# Shaping a nanobody against a nucleotidyltransferase domain protein

The target is a nucleotidyltransferase domain-containing protein from Chloroflexota.

Target sequence: MSKATTAALQEVKQALIDLYGVRFNQLVLYGSYARGAATAASDVDLMVVLNDDVNPATEIERLNSTVSDICLRHDLLISTFPVSLVWFEQQRSPLFLNIRREGVPL

Starting nanobody, numbered sequentially along the chain: DVQLQESGGGLVQAGGSLRLSCAASGSISDLDIVGWWRQAPGKEREFVARIWDNSDTKLADSVKGRFTISIDSAENTLALQMNRLKPEDTAVYYCFAIDDEKYWGQGTQVTVSS

Modelled complex:
Amino acid sequence: MSKATTAALQEVKQALIDLYGVRFNQLVLYGSYARGAATAASDVDLMVVLNDDVNPATEIERLNSTVSDICLRHDLLISTFPVSLVWFEQQRSPLFLNIRREGVPL
Amino acid sequence: DVQLQESGGGLVQAGGSLRLSCAASGSISDLDIVGWWRQAPGKEREFVARIWDNSDTKLADSVKGRFTISIDSAENTLALQMNRLKPEDTAVYYCFAIDDEKYWGQGTQVTVSS
């Protein structure tokens, strides 16, 4: 990852810790960046794992302005996917299997 | 292109300790994320620990309080200190790194006997 990408992800992690407090469980890097296959056009794929129940539309709305600001300042595309810890641990779809195999907790 | 090589695996009794090392062909300090995964026989591989940006550490819940991850800048190695080992820790341990690409070591076997 570039220095700008690393700085952006550190800002995202801190912003999510500040926003969510005790609800925040972890931030997981997945997709092309976690596989080492990212290009300049690739989104940075982040799973936002929260300790309680998650309505994805509600959480995306809550975090959107913060993440968009970071994207603009660092010239990056960051995609967030909020999930509950229960879903993160128990879902067996190909996406979640790949995240458990290759996703890197940040 | 970075090559990673693990060492320090072996057979140890439960309650014992091992220290794994991972040597890199390039500077470990220049890698964004470095860490360890493990794979037990018949199981999916499992995250163990990583260092992000040379300072931010994270360990899996299953190993917190027992394992420590560190970089030795002088030796240019990543280390995993494993204490109070349990039979459940038996696995092949893989060093990994991420910068613009992802790199894996060949793995080192750790076997914990009861």
């Amino acid at each position: 990852m570039s220095k700008a990408t690393t700085a952006a992800l550190q800002e995202v992690k801190q912003a999510l810790i500040d926003l969510y407090g005790v609800r925040f469980n972890q931030l997981v890097l997945y997709g092309s960046y976690a596989r080492g296959a990212a290009t300049a056009a690739s989104d940075v794929d982040l799973m936002v794992v929260l300790n309680d129940d998650v309505n994805p539309a509600t959480e995306i709305e809550r975090l959107n302005s913060t993440v968009s600001d970071i994207c603009l300042r660092h010239d990056l595309l960051i995609s967030t996917f909020p999930v509950s810890l229960v879903w993160f641990e128990q879902q067996r779809s190909p996406l979640f299997l790949n995240i458990r195999r290759e996703g890197v907790p940040l | 292109d970075v090559q990673l090589q693990e060492s320090g695996g072996g057979l140890v009794q439960a309650g014992g300790s091992l220290r794994l090392s991972c040597a890199a062909s390039g500077s470990i300090s220049d890698l964004d994320i470095v860490g360890w995964w493990r794979q037990a026989p018949g199981k999916e591989r499992e995250f163990v620990a990583r260092i992000w940006d040379n300072s931010d550490t994270k360990l899996a819940d299953s190993v917190k309080g027992r394992f420590t991850i560190s970089i030795d800048s002088a030796e240019n190695t990543l280390a995993l200190q494993m204490n109070r080992l349990k039979p459940e820790d038996t696995a092949v341990y893989y060093c990994f790194a991420i910068d613009d690409e992802k790199y894996w070591g060949q793995g080192t076997q750790v076997t914990v006997s009861s």

All structures here are models, and the binding effects estimated from them have not been tested in the lab.

## CDR2, CDR3 and the framework

The first round tries W52→L/F96→T, and predicted binding is weaker. In CDR2, W52 lies against target L9, Q10 and L106, whereas leucine reaches only T6 and Q10. In CDR3, F96 covers target V104, but threonine finds no steady partner. Both swaps pull an aromatic ring off a hydrophobic surface, so either could be responsible.

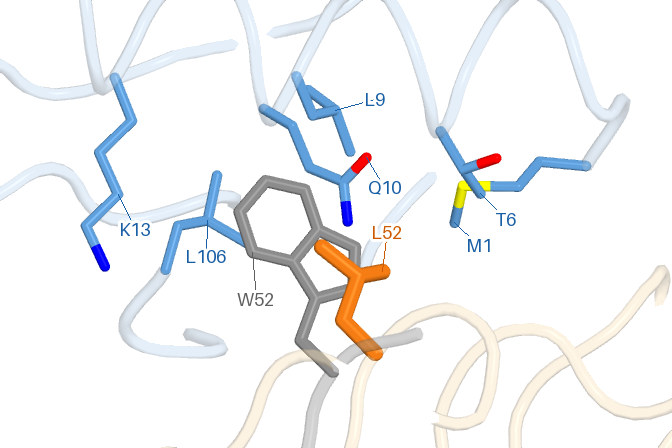
W52→L near target L9, Q10 and L106, with the old side chain in gray, the new one in orange and target residues in blue. In every panel, a dashed line is a polar contact in that particular model; the discussion ignores those that don't recur across predictions.

Next comes K58→Q/I98→W, a poorer predicted binder than the starting sequence. CDR2's K58 rests on target P105, a contact glutamine gives up. In CDR3, I98 touches target A34, while tryptophan spreads across M1, L29 and V104 and hydrogen-bonds to the A34 backbone. However, binder I33 loses target M1, and framework W37 loses target R100 and E102. The big ring may be gaining contacts at its neighbors' expense.

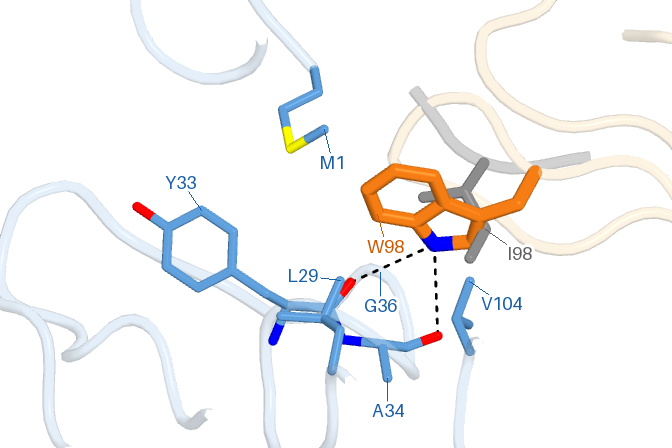
I98→W among target M1, L29, A34 and V104.

## Around the target's N-terminus

D32→E, in CDR1, brings a predicted gain. Aspartate contacts only target M1, partly through a backbone hydrogen bond. Glutamate lies along M1, S2 and K3 and hydrogen-bonds to T6. The charge is unchanged, so the benefit probably comes from an extra methylene that lets the acid reach the nearby helix. This variant becomes the parent sequence.

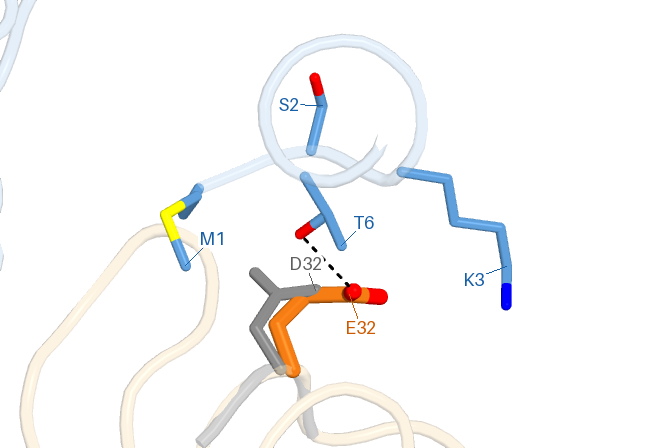
D32→E beside target M1, S2, K3 and T6.

With D99→W/D100→W in CDR3, predicted binding is much weaker. Position 99 keeps its main-chain hydrogen bond to target M1. D100 also bonds to the M1 backbone, but tryptophan there merely grazes M1, S2 and G36. The pair seems to trade a polar contact for bulk that has little to rest on.

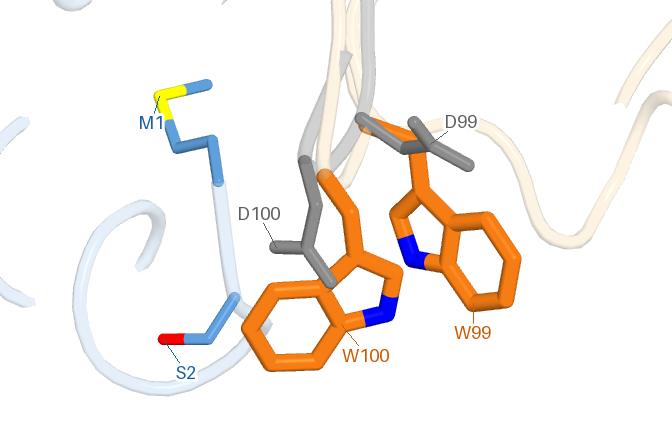
D99→W/D100→W next to target M1 and S2.

## The target's C-terminus and the patch around A34

R50→K, in CDR2, produces a large predicted loss. R50 lies against target L106 and hydrogen-bonds to the backbone of P105 and L106, despite the like charge of target K13 nearby. With lysine, the model cannot place the nanobody reliably. Positive charge is evidently not enough, and arginine's flat guanidinium group, with its several hydrogen-bond donors, may be what fits this backbone.

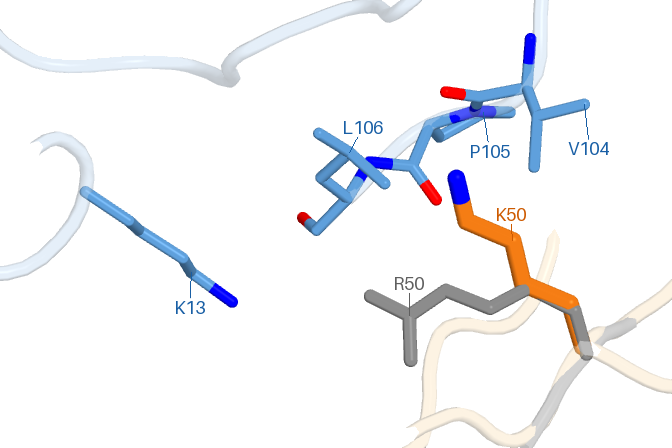
R50→K near target K13, P105 and L106, with the variant overlaid on the parent's pose.

The pair D53→Y/K102→Y makes a far poorer predicted binder. In the parent, CDR2's D53 touches target T6 and hydrogen-bonds to Q10, while CDR3's K102 lies against target R35 and bonds to the A34 backbone. The variant has no dependable binding mode, so we cannot tell which tyrosine is the trouble.

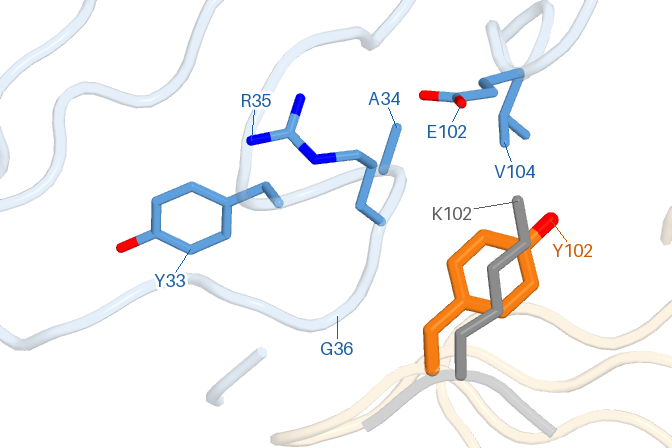
K102→Y near target A34, R35 and E102.

For K58→M/I98→L, predicted binding is stronger. Methionine only brushes target K13, P105 and L106, where lysine rested on P105, and leucine touches target A34 as isoleucine did. The contacts offer no clear explanation. Removing a positive charge near target K13 could help, as could leucine's different branching, but neither swap is tested alone. Both join E32 in the parent sequence.

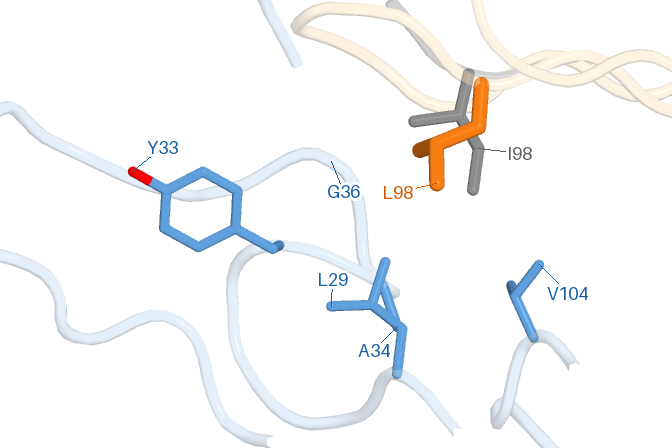
I98→L beside target L29, A34 and V104.

## Contacts at both ends of the target chain

Under E32→M/R50→E, predicted binding becomes much weaker. In the parent, E32 forms a salt bridge with target K3 and a hydrogen bond with T6. Methionine can make neither and only skims target M1 and L106. E50 does pair with target K13, but the bonds to the P105 and L106 backbone are gone and the nanobody sits in a different pose. Turning a repulsion into a salt bridge does not appear to repay what is lost.

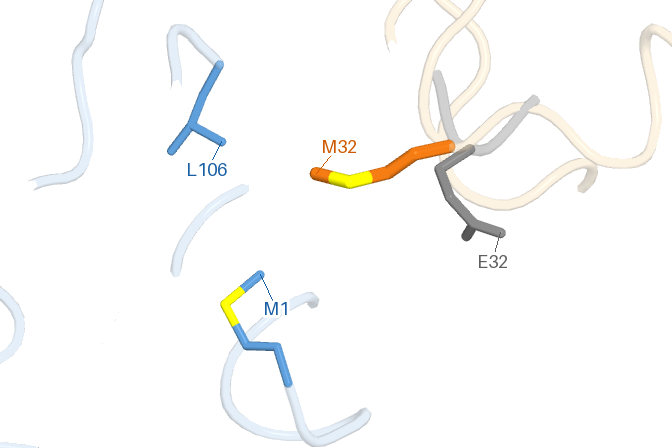
E32→M near target M1 and L106, with the parent overlaid on the variant's pose.

E32→D/K102→I gives a large predicted loss. Aspartate keeps target M1 and T6 but falls short of S2 and the K3 salt bridge, and binder D100 loses its bond to target M1. Isoleucine touches target R35, as lysine does. Undoing the helpful glutamate swap probably contributes, though the isoleucine's share is unknown.

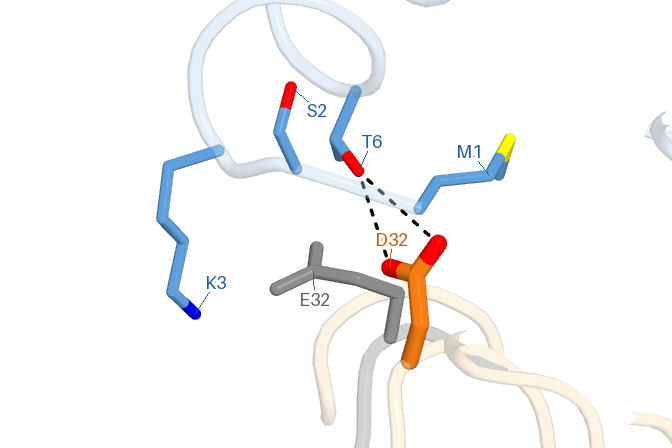
E32→D beside target M1, S2, K3 and T6.

D99→S leaves predicted binding about the same. The hydrogen bond to target M1 runs from backbone to backbone, so serine makes it just as aspartate does. The acidic side chain appears dispensable, and the parent sequence keeps D99.

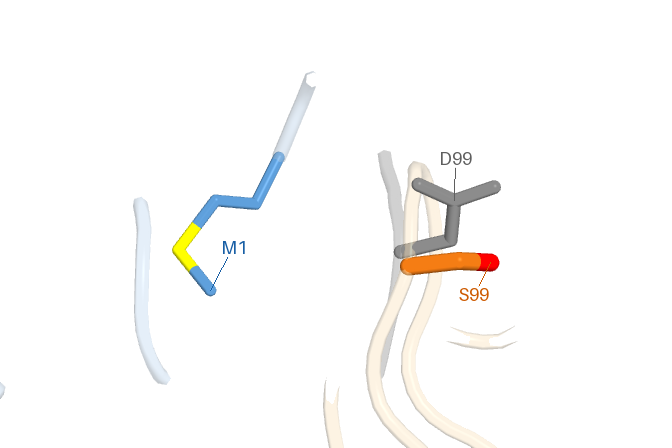
D99→S next to target M1.

## CDR2 between the helix and L106

Tried alone, W52→L yields a poorer predicted binder. Tryptophan spans target T6, L9, Q10 and L106, while leucine retains only T6 and Q10. Binder D53 also loses its hydrogen bond to target Q10, and binder D56 its salt bridge to target K13. The broad ring seems both to cover the hydrophobic patch and to hold the loop's polar residues in position.

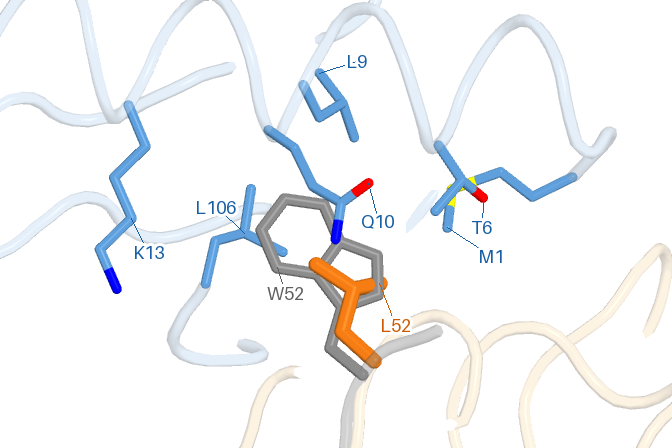
W52→L among target T6, L9, Q10, K13 and L106.

Predicted binding is far weaker with R50→V/D53→S, and no reliable pose emerges. Valine's side chain cannot replace arginine's hydrogen bonds to target P105 and L106, and serine may be too short to reach Q10 as D53 does. The earlier lysine result suggests that losing R50 could be enough by itself.

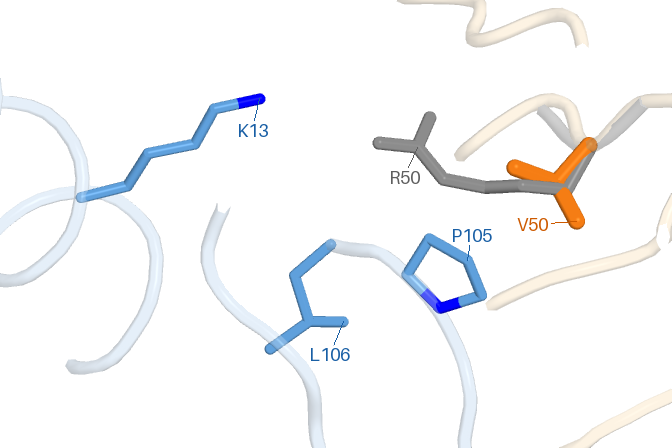
R50→V near target K13, P105 and L106, with the variant superimposed on the parent's pose.

The round with R50→M/D99→A ends in a heavy predicted loss, again without a trustworthy pose. Methionine offers much of arginine's length but none of its donors for the target backbone. Alanine should still be able to make the main-chain bond to target M1, so position 50 is the likelier cause.

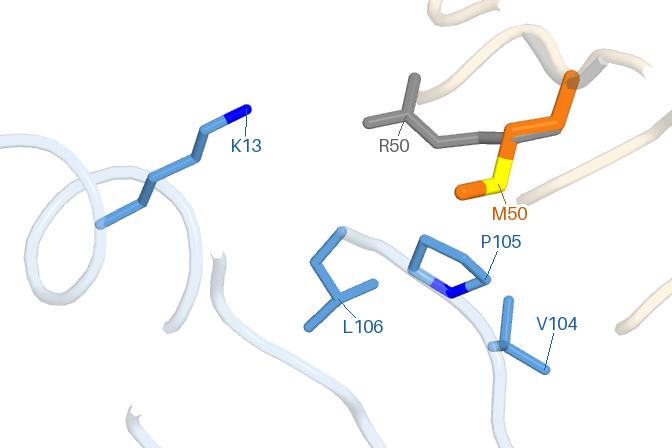
R50→M near target K13, V104, P105 and L106, shown in the parent's pose.

## CDR3 at R35 and CDR2 at P105

D99→S/K102→R is a better predicted binder. Serine preserves the backbone bond to target M1, and arginine lies against target R35 as lysine did. Since D99→S alone made little difference on this same parent, the gain probably comes from R102, though no new contact accounts for it. Arginines can stack their flat ends despite their shared charge, which is one possibility. Both swaps enter the parent sequence.

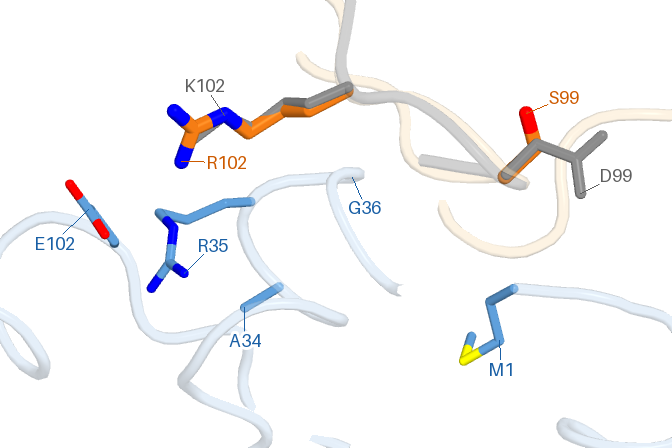
D99→S/K102→R with target M1, A34, R35 and E102.

R50→L causes a steep predicted loss and leaves the binding mode uncertain. Leucine might seem a natural partner for target L106, and it removes the like charge beside K13. But it cannot hydrogen-bond to the target backbone through its side chain. Together with the other replacements here, this points to arginine's particular bonding geometry as an anchor.

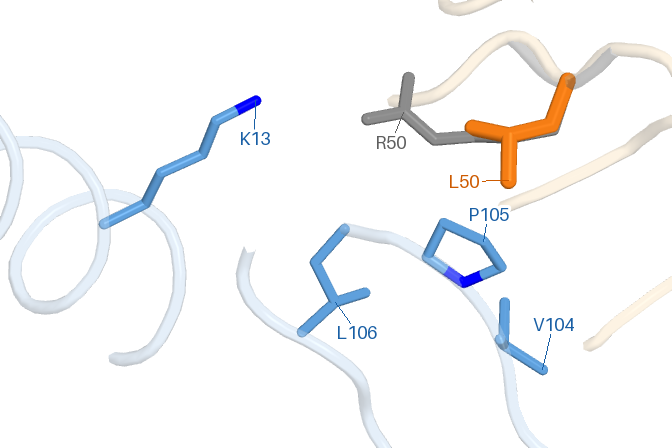
R50→L near target K13, P105 and L106, with the variant laid over the parent's pose.

After M58→V, predicted binding is weaker. Methionine lightly touches target K13, P105 and L106, and the shorter, branched valine brushes only the last two. Elsewhere, binder W37 shifts off target V104 toward R101 and E102, and binder E32 loses target S2. A residue at the rim may therefore influence how the whole nanobody sits.

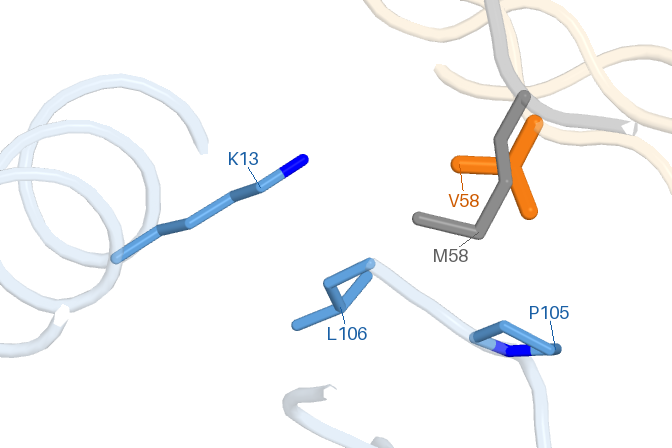
M58→V beside target K13, P105 and L106.

## Side chains facing Q10 and the A34 patch

Combining D53→N/E101→T results in a predicted loss. Asparagine still touches target T6 but lacks D53's hydrogen bond to Q10. In CDR3, position 101 only grazes target G36 with either side chain. The missing bond is the more visible explanation, though both swaps also remove a negative charge.

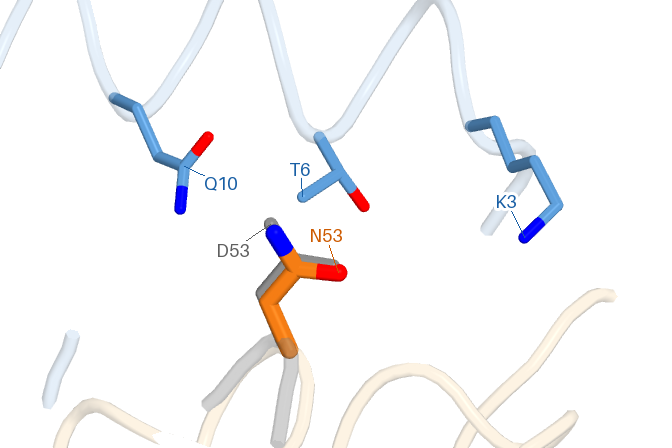
D53→N next to target K3, T6 and Q10.

R102→W makes a much poorer predicted binder. Arginine lies against target R35, while the tryptophan variant cannot be placed with confidence. An aromatic ring can in principle stack on an arginine, but this site seems to prefer a long, flexible, basic side chain. That fits the large predicted losses of the pairs containing Y102 or I102.

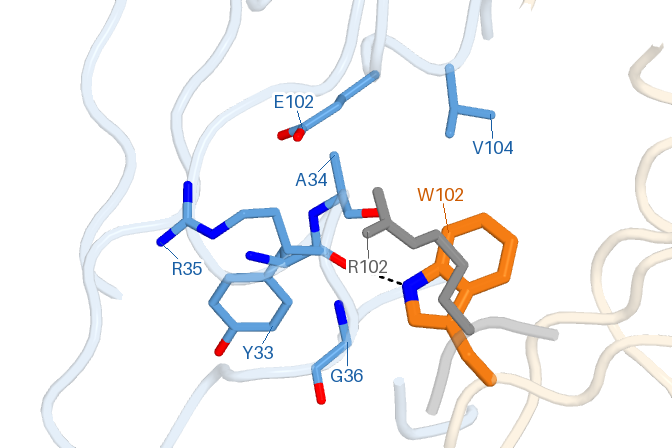
R102→W near target A34, R35, G36 and E102.

With W52→R/L98→E, predicted binding is far weaker and no convincing pose remains. In the parent, W52 covers the patch that includes target L9 and L106, and L98 rests on target A34. Both swaps put a charge against largely nonpolar surface, where shedding water is likely to be costly. Their separate effects cannot be told apart.

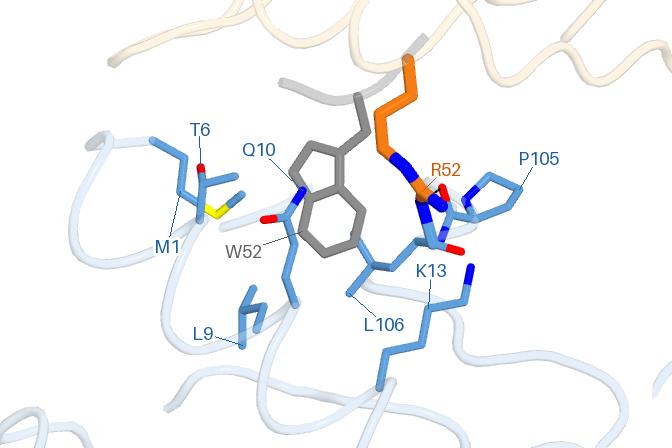
W52→R among target T6, L9, Q10, K13 and L106.

## What this target wants

The best design carries D32→E/K58→M/I98→L/D99→S/K102→R. It is a far better predicted binder than the starting nanobody, and its interface is modeled with confidence.

Final sequence: DVQLQESGGGLVQAGGSLRLSCAASGSISDLEIVGWWRQAPGKEREFVARIWDNSDTMLADSVKGRFTISIDSAENTLALQMNRLKPEDTAVYYCFALSDERYWGQGTQVTVSS

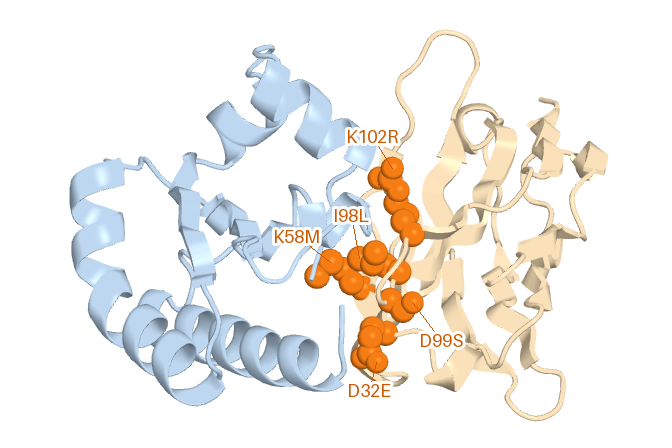
The final complex, with the target in pale blue, the nanobody in pale orange and the side chains that differ from the start as orange spheres.

The predictions favor a binder that grips both ends of the target chain as modeled. At the C-terminal end, they call most firmly for arginine at binder position 50, bonded to the backbone of target P105 and L106. Beside it, they favor tryptophan at 52 to span target L9 and L106, with D53 bonded to target Q10 and D56 paired with target K13. At the N-terminal end, they favor glutamate at 32, long enough to reach target K3 and T6. Binder D100 bonds to the target's M1 backbone, as does the main chain of position 99, where aspartate and serine serve about equally.

Around these anchors, the favored design covers target V104 and P105 with I33, W37, F47 and F96, and pairs framework E44 with target R92, though none of these residues is varied alone. The predictions also favor leucine at 98 against target A34 together with methionine at 58 on the rim, and arginine at 102 against target R35.

They argue against replacing R50, even with lysine, and against shrinking W52 or M58. Variants that add aromatic bulk to CDR3, or put charges at both 52 and 98, also lose predicted binding. The predicted gains here all come from modest changes in length, shape or charge that leave the anchors in place.